Editing a minibinder against tubulin-specific chaperone A

The starting design is a 73-residue helical minibinder that rests its first and third helices against the helices of its target, tubulin-specific chaperone A from Lepeophtheirus salmonis.

Target: MDQKIKKLKIQTGVVKRLGKEKLSYRKEADMQKAKVEKMKADGRDECEVKKMNECMQESLMMIPDCHRRLENAIPELKAILNEFNSEEYNGNGDVLAAKKALEDSEEHLKAQ

Starting design: SISMRAWLRRAFRFFLRRLAARAKEADEEDEEEIRRLLARLADIIDEAAESGSSEKDVEKLFDELFFELDELQ

Predicted complex (target, then binder):
């Protein structure tokens, strides 16, 4: 595989993955919050409630971490993508995937 | 901020969940590649345990590992 294309594909994957991970942690945190509330309403043991709340807090901490890593990954992908401006790369599937990942990342950065 | 240990635990969990999902669809040819990815994961864990290892270096190894997983498709 062309090392230039490999670098593009790796960094495209990084941007896509960070966006998906950020979304996944938000969904996990929301689910865990709902479970904590239900456990409290049901009178569940305080130790069990505390453990679920700790899981929720860990999920919540991962969201800003993913956001920060995504913010750092986007400029790197853009820099790599700029190396593919010649006509020979017009319509290239990996170039198109990188552009799509950048478009999607805008929404992922807004999701807080 | 989160610790490197917490980050590693989450990255490991995320990778294993994706690997398990891919393994359910795997044929005989894919099984050898899956074993290689698990060996690579073990190497990354050993690297992360070394004194002086950096979060950025370990993260890069995980990025490459995820790339290899994606290439199985």
């Amino acid at each position: 595989m062309d090392q230039k294309i490999k670098k593009l594909k790796i960094q495209t994957g990084v941007v896509k993955r960070l966006g998906k991970e950020k979304l996944s942690y938000r969904k996990e945190a929301d689910m865990q919050k709902a479970k904590v509330e239900k456990m409290k309403a049901d009178g569940r043991d305080e130790c069990e409630v505390k453990k679920m709340n700790e899981c929720m807090q860990e999920s919540l901490m991962m969201i800003p971490d993913c956001h920060r890593r995504l913010e750092n990954a986007i400029p790197e992908l853009k820099a790599i993508l700029n190396e593919f401006n010649s006509e020979e790369y017009n319509g290239n599937g990996d170039v198109l995937a990188a552009k799509k990942a950048l478009e999607d990342s805008e929404e992922h950065l807004k999701a807080q | 901020s989160i610790s490197m240990r917490a980050w590693l635990r989450r990255a490991f969990r995320f990778f294993l969940r994706r690997l398990a999902a891919r393994a359910k669809e795997a044929d005989e040819e894919d099984e050898e590649e899956i074993r290689r990815l698990l060996a690579r994961l073990a190497d990354i864990i050993d690297e992360a345990a070394e004194s002086g290892s950096s979060e950025k270096d370990v993260e890069k190894l995980f990025d490459e590992l995820f790339f290899e997983l994606d290439e199985l498709q």

The binder's first helix lies along the target's Glu21, Tyr25, Glu28, Glu58 and Met62. Its third helix covers the target's Ile10 and Val14 and forms salt bridges with Lys9, Arg17 and Arg69. All structures here are modeled, so every binding effect is a prediction, not a measurement. Each round edits the best design so far, called the parent.

Round 1. What happens on changing phenylalanine 67 to lysine, in the third helix?

Prediction: computed binding goes down sharply. The binder's Phe67 lies against the target's Met1, Lys6, Lys9 and Ile10, whereas the lysine version has no reliable pose. A positive charge probably sits badly between two target lysines.

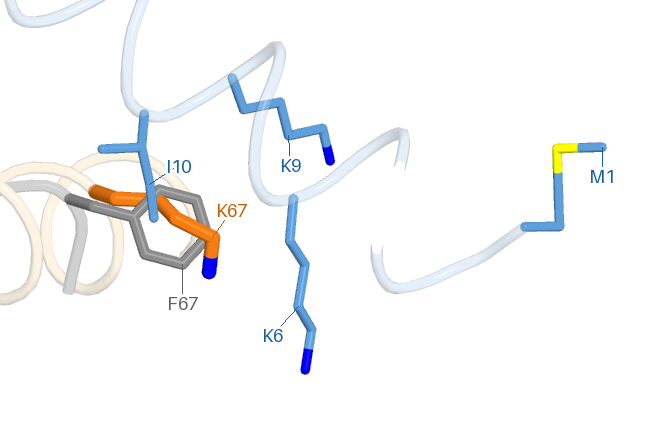
Phenylalanine 67 to lysine near the target's Met1, Lys6, Lys9 and Ile10, with the old side chain gray, the new one orange and target residues blue. Throughout, dashed lines are the polar contacts of just the one model drawn; only those that persist from model to model count as bonds in the text.

Round 2. What about phenylalanine 67 to methionine?

Prediction: the edit is deleterious. Methionine reaches the same four target residues, but a flexible chain may cover them less well than a flat ring. Phe67 stays.

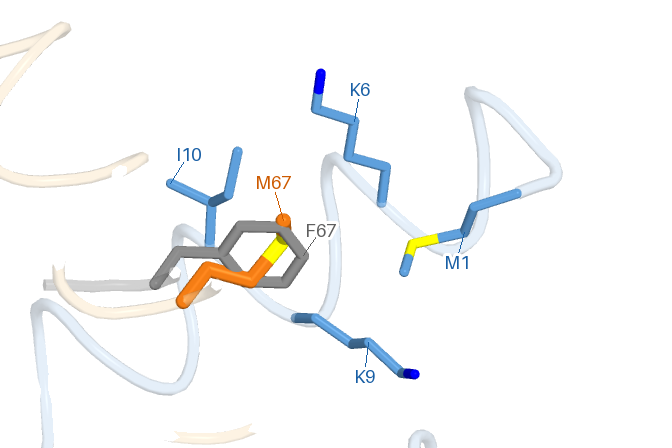
Phenylalanine 67 to methionine beside the target's Met1, Lys6, Lys9 and Ile10.

Round 3. How does arginine 10 to phenylalanine, in the first helix, fare with glutamate 64 to tyrosine, in the third?

Prediction: computed binding goes up, and both edits are kept. The binder's Phe10 gives up salt bridges to the target's Glu28 and Glu58 and a hydrogen bond to Ser59, but packs against Tyr25, Glu58, Ser59 and Met62. Where the binder's Glu64 only grazed the target's Ile10, Tyr64 rests on Ile10 and Lys6 and hydrogen-bonds to the lysine. Either ring could help by burying nonpolar surface.

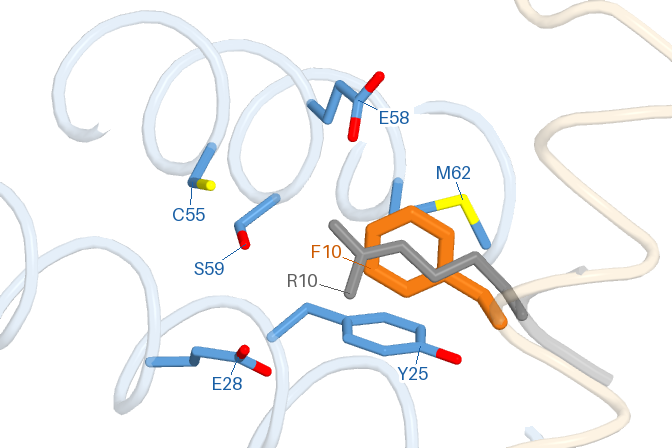
Arginine 10 to phenylalanine among the target's Tyr25, Glu28, Glu58, Ser59 and Met62.

Round 4. What comes of arginine 17 to lysine, in the first helix, with glutamate 71 to aspartate, in the third?

Prediction: the pair diminishes binding and is dropped. The binder's Lys17 loses arginine's faint contact with the target's Glu28. Its Asp71 keeps the salt bridge to the target's Lys9, though a shorter chain may make it less comfortably.

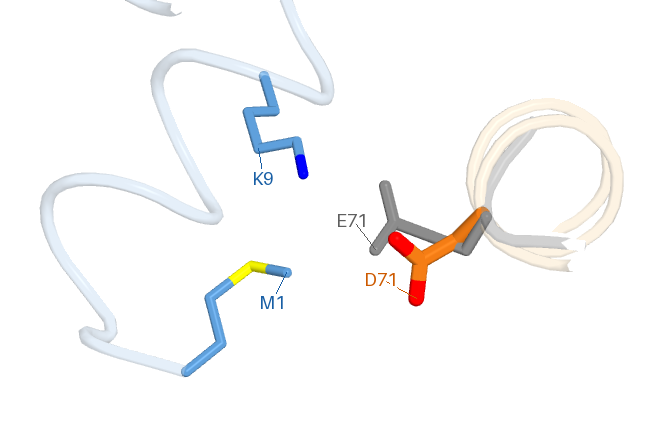
Glutamate 71 to aspartate near the target's Met1 and Lys9.

Round 5. What does alanine 6 to leucine do in the first helix?

Prediction: it boosts binding and joins the parent. Alanine has no lasting contact, while leucine reaches the target's Glu58 and Met62, plausibly extending the nonpolar patch beside the binder's Phe10. The binder's Phe14 also picks up the target's Lys20.

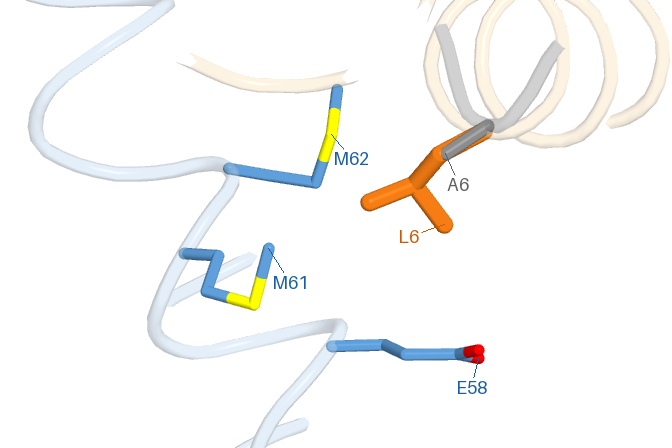
Alanine 6 to leucine near the target's Glu58, Met61 and Met62.

Round 6. Does aspartate 27 to threonine, in a loop, matter?

Prediction: the edit is neutral, and the parent stands. Neither side chain holds a contact with the target.

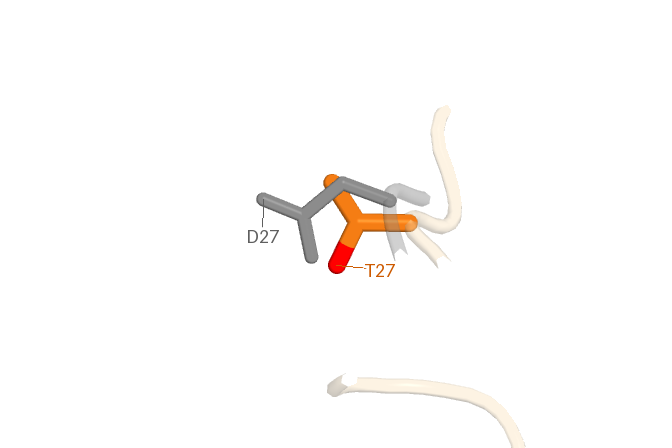
Aspartate 27 to threonine, with no target residue close enough to draw.

Round 7. How about phenylalanine 10 to methionine with phenylalanine 66 to valine, in the third helix?

Prediction: computed binding goes down, so both rings stay. The binder's Met10 keeps the target's Tyr25 and Met62 but loses Glu58 and Ser59. Its Val66 still meets the target's Arg17, but offers no aromatic face for the charged group to stack on. Either loss could matter.

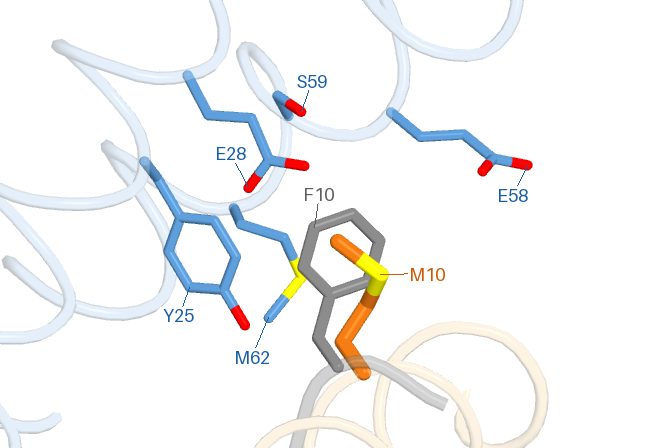
Phenylalanine 10 to methionine among the target's Tyr25, Glu28, Glu58, Ser59 and Met62.

Round 8. What follows from arginine 17 to histidine?

Prediction: computed binding holds level, and the edit is set aside. The binder's arginine only brushes the target's Glu28, so little seems lost when histidine makes no stable contact.

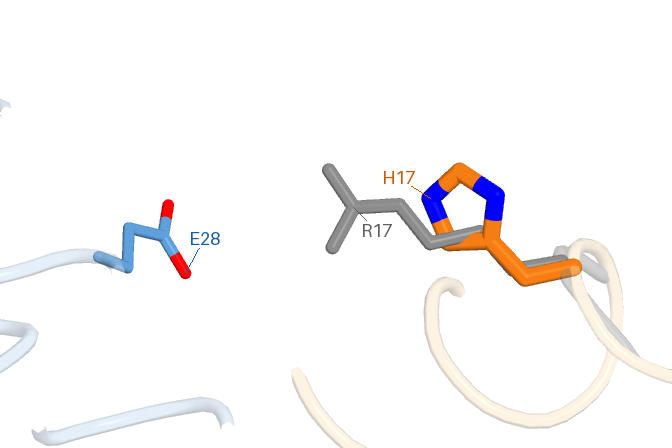
Arginine 17 to histidine near the target's Glu28.

Round 9. And arginine 17 to lysine on its own?

Prediction: this is neutral too, leaving the parent unchanged. Lysine again lets go of the target's Glu28. That points to the binder's Asp71 as the likelier problem in round 4, although the parent has changed since.

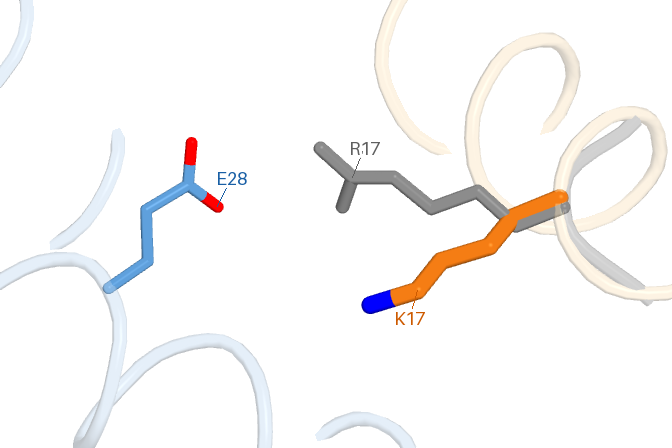
Arginine 17 to lysine near the target's Glu28.

Round 10. What about isoleucine 2 to valine, in the opening loop, with tryptophan 7 to leucine, in the first helix?

Prediction: the combination is deleterious and is discarded. The binder's Val2 keeps the target's Met62 and Asp65 but loses Met61, and its Leu7 lacks tryptophan's contact with the target's Arg69. The binder's Phe10 and Phe14 also lose partners, with Phe14 moving toward the target's Ser24 and Tyr25, as if the helix has shifted.

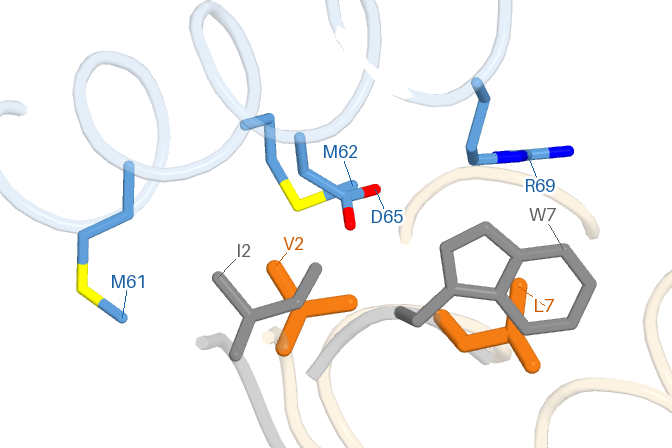
Isoleucine 2 to valine and tryptophan 7 to leucine beside the target's Met61, Met62, Asp65 and Arg69.

Round 11. What does isoleucine 2 to valine do alone?

Prediction: computed binding is about the same, and isoleucine stays. Valine now matches its contacts with the target's Met61, Met62 and Asp65. This implicates the loss of the binder's Trp7 in round 10, perhaps because its broad ring suits the target's Arg69.

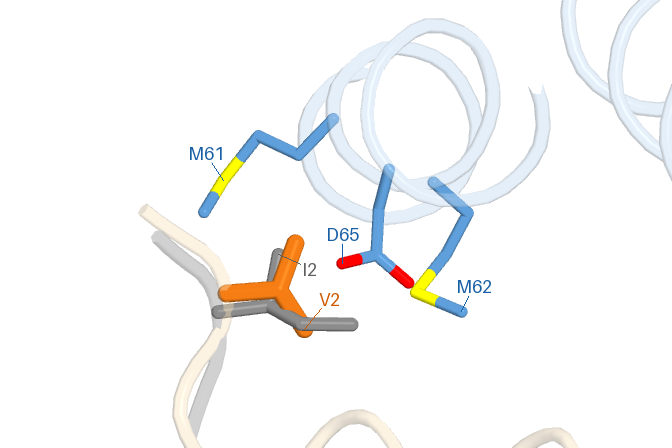
Isoleucine 2 to valine beside the target's Met61, Met62 and Asp65.

Round 12. Does alanine 39 to lysine, in the second helix, change anything?

Prediction: it is neutral and is not kept. Neither residue engages the target.

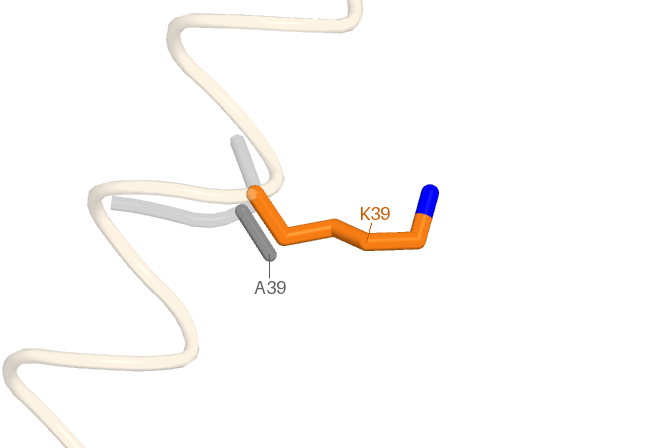
Alanine 39 to lysine, with no target residue close enough to draw.

Round 13. How does tryptophan 7 to leucine fare with phenylalanine 10 to histidine?

Prediction: binding is greatly diminished, and the parent remains. The binder's Leu7 again misses the target's Arg69. Its His10 hydrogen-bonds to the target's Tyr25 and still touches Met62, but loses Glu58 and Ser59. The fall exceeds that of round 10, suggesting that a polar ring here adds its own cost.

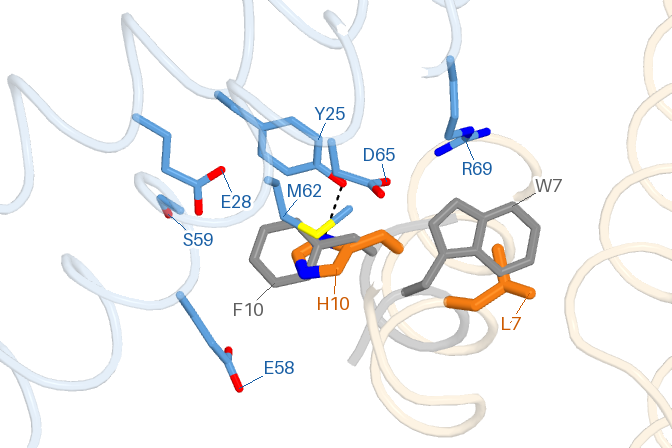
Tryptophan 7 to leucine and phenylalanine 10 to histidine near the target's Tyr25, Glu58, Ser59, Met62 and Arg69.

Round 14. What happens with phenylalanine 67 to threonine?

Prediction: computed binding goes down, and the edit is dropped. Threonine retains only the target's Ile10, and the binder's Tyr64 loses its hold on the target's Lys6. The small side chain apparently leaves this patch underfilled.

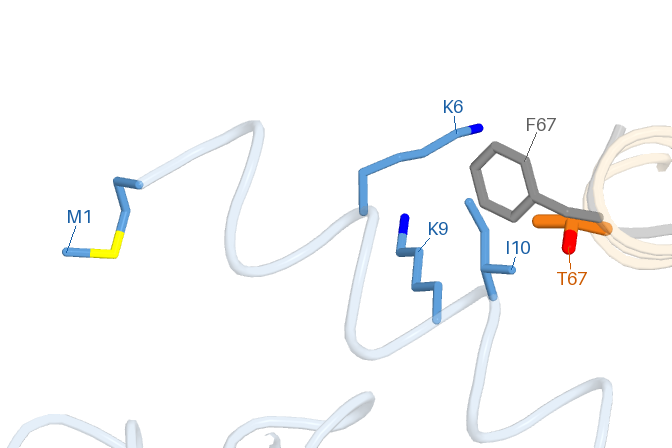
Phenylalanine 67 to threonine beside the target's Met1, Lys6, Lys9 and Ile10.

Round 15. What about arginine 18 to lysine, in the first helix?

Prediction: the swap is neutral, so the parent is unchanged. Arginine just skims the target's Arg17, and lysine, with the same charge, finds no steady partner.

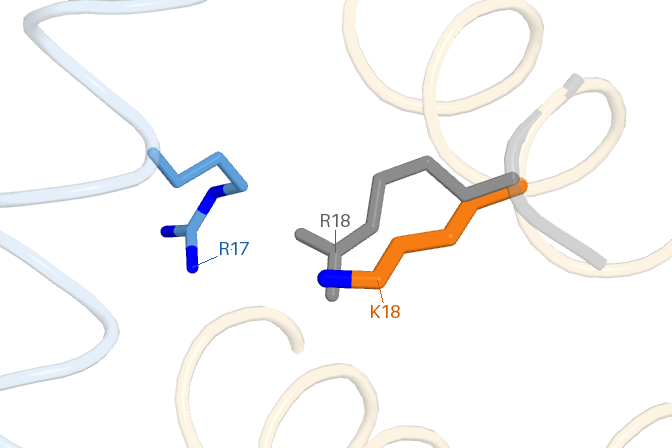
Arginine 18 to lysine near the target's Arg17.

Round 16. What comes of alanine 11 to threonine with arginine 18 to glutamate, both in the first helix?

Prediction: the pair is beneficial and is carried forward. The binder's Thr11 lightly touches the target's Glu21 and Tyr25, which alanine did not, and its Glu18 forms a salt bridge with the target's Lys20. The binder's Arg17 now bridges to the target's Glu28, and its Phe10 gains a backbone hydrogen bond with the target's Tyr25. Reversing the charge beside a basic patch is a plausible cause, but neither edit is tested alone.

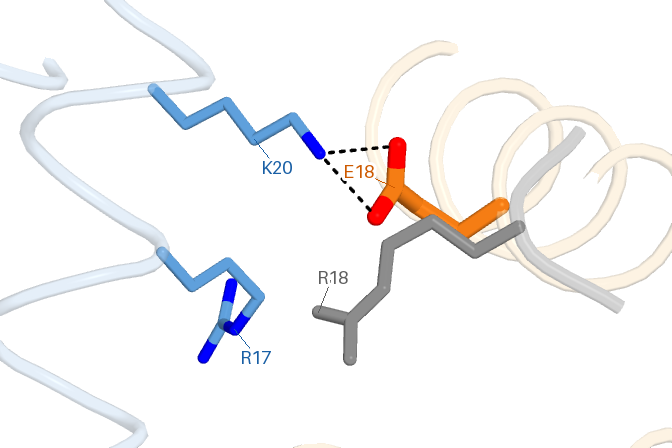
Arginine 18 to glutamate near the target's Arg17 and Lys20.

Round 17. How does isoleucine 2 to valine do with tyrosine 64 to glutamate?

Prediction: computed binding holds steady, and neither edit is kept. Valine preserves isoleucine's contacts, while the binder's Glu64 loses the target's Lys6 and Ile10. Tyrosine thus looks dispensable here, hinting that the binder's Phe10 mattered more in round 3.

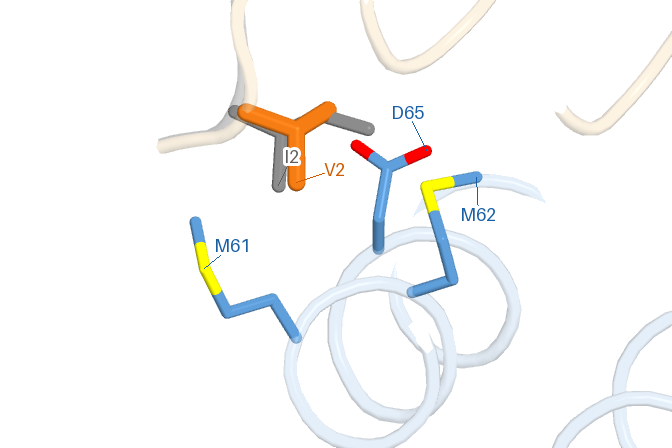
Isoleucine 2 to valine beside the target's Met61, Met62 and Asp65.

Round 18. What about phenylalanine 10 to methionine with arginine 40 to glutamate, in the second helix?

Prediction: the pair is neutral, and the parent stands. The binder's Met10 keeps the target's Tyr25 and Met62 while losing Glu58 and Ser59, and position 40 makes no lasting contact either way. Methionine seems tolerable, so the binder's Val66 becomes the likelier culprit in round 7, though the parents differ.

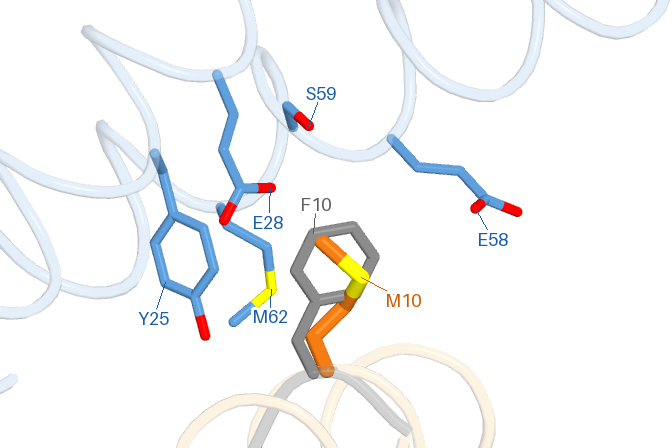
Phenylalanine 10 to methionine among the target's Tyr25, Glu28, Glu58, Ser59 and Met62.

The best design carries Leu6, Phe10, Thr11, Glu18 and Tyr64. Its modeled interface is confident, and its computed binding is far above that of the starting design.

Final design: SISMRLWLRFTFRFFLRELAARAKEADEEDEEEIRRLLARLADIIDEAAESGSSEKDVEKLFDYLFFELDELQ

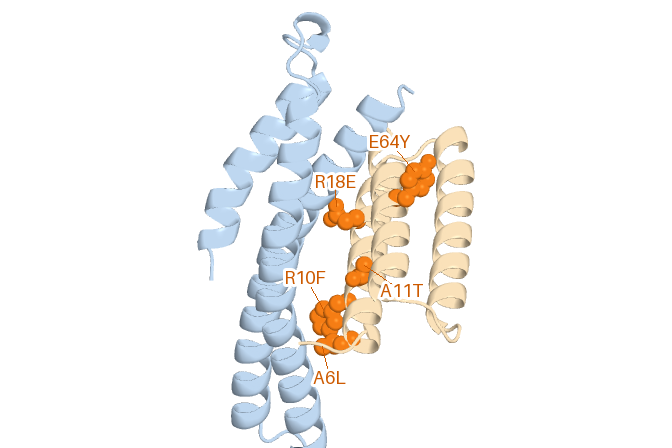
The final complex, with the target pale blue, the binder pale orange and side chains that differ from the start as orange spheres.

The predictions favor nonpolar cover for the target's Tyr25 and Met62: leucine at binder position 6, phenylalanine or perhaps methionine at 10, and isoleucine or valine at 2. They favor phenylalanine at binder position 67, over the target's Ile10 and nearby lysines. Aromatic rings also appear to suit the target's arginines, with the binder's Trp7 on Arg69 and its Phe66 on Arg17.

Around these, the favored design matches charges. The binder's Arg9 and Arg13 meet the target's Glu58 and Glu28, while its Glu18, Asp63 and Glu71 meet the target's Lys20, Arg17 and Lys9, and its Glu55 and Glu59 share the target's Arg69. Binder positions 17, 27, 39, 40 and 64 look tolerant of the edits tried. The predictions argue against replacing the binder's Phe67, above all with lysine, and, less directly, against leucine at 7, histidine at 10, valine at 66 and aspartate at 71.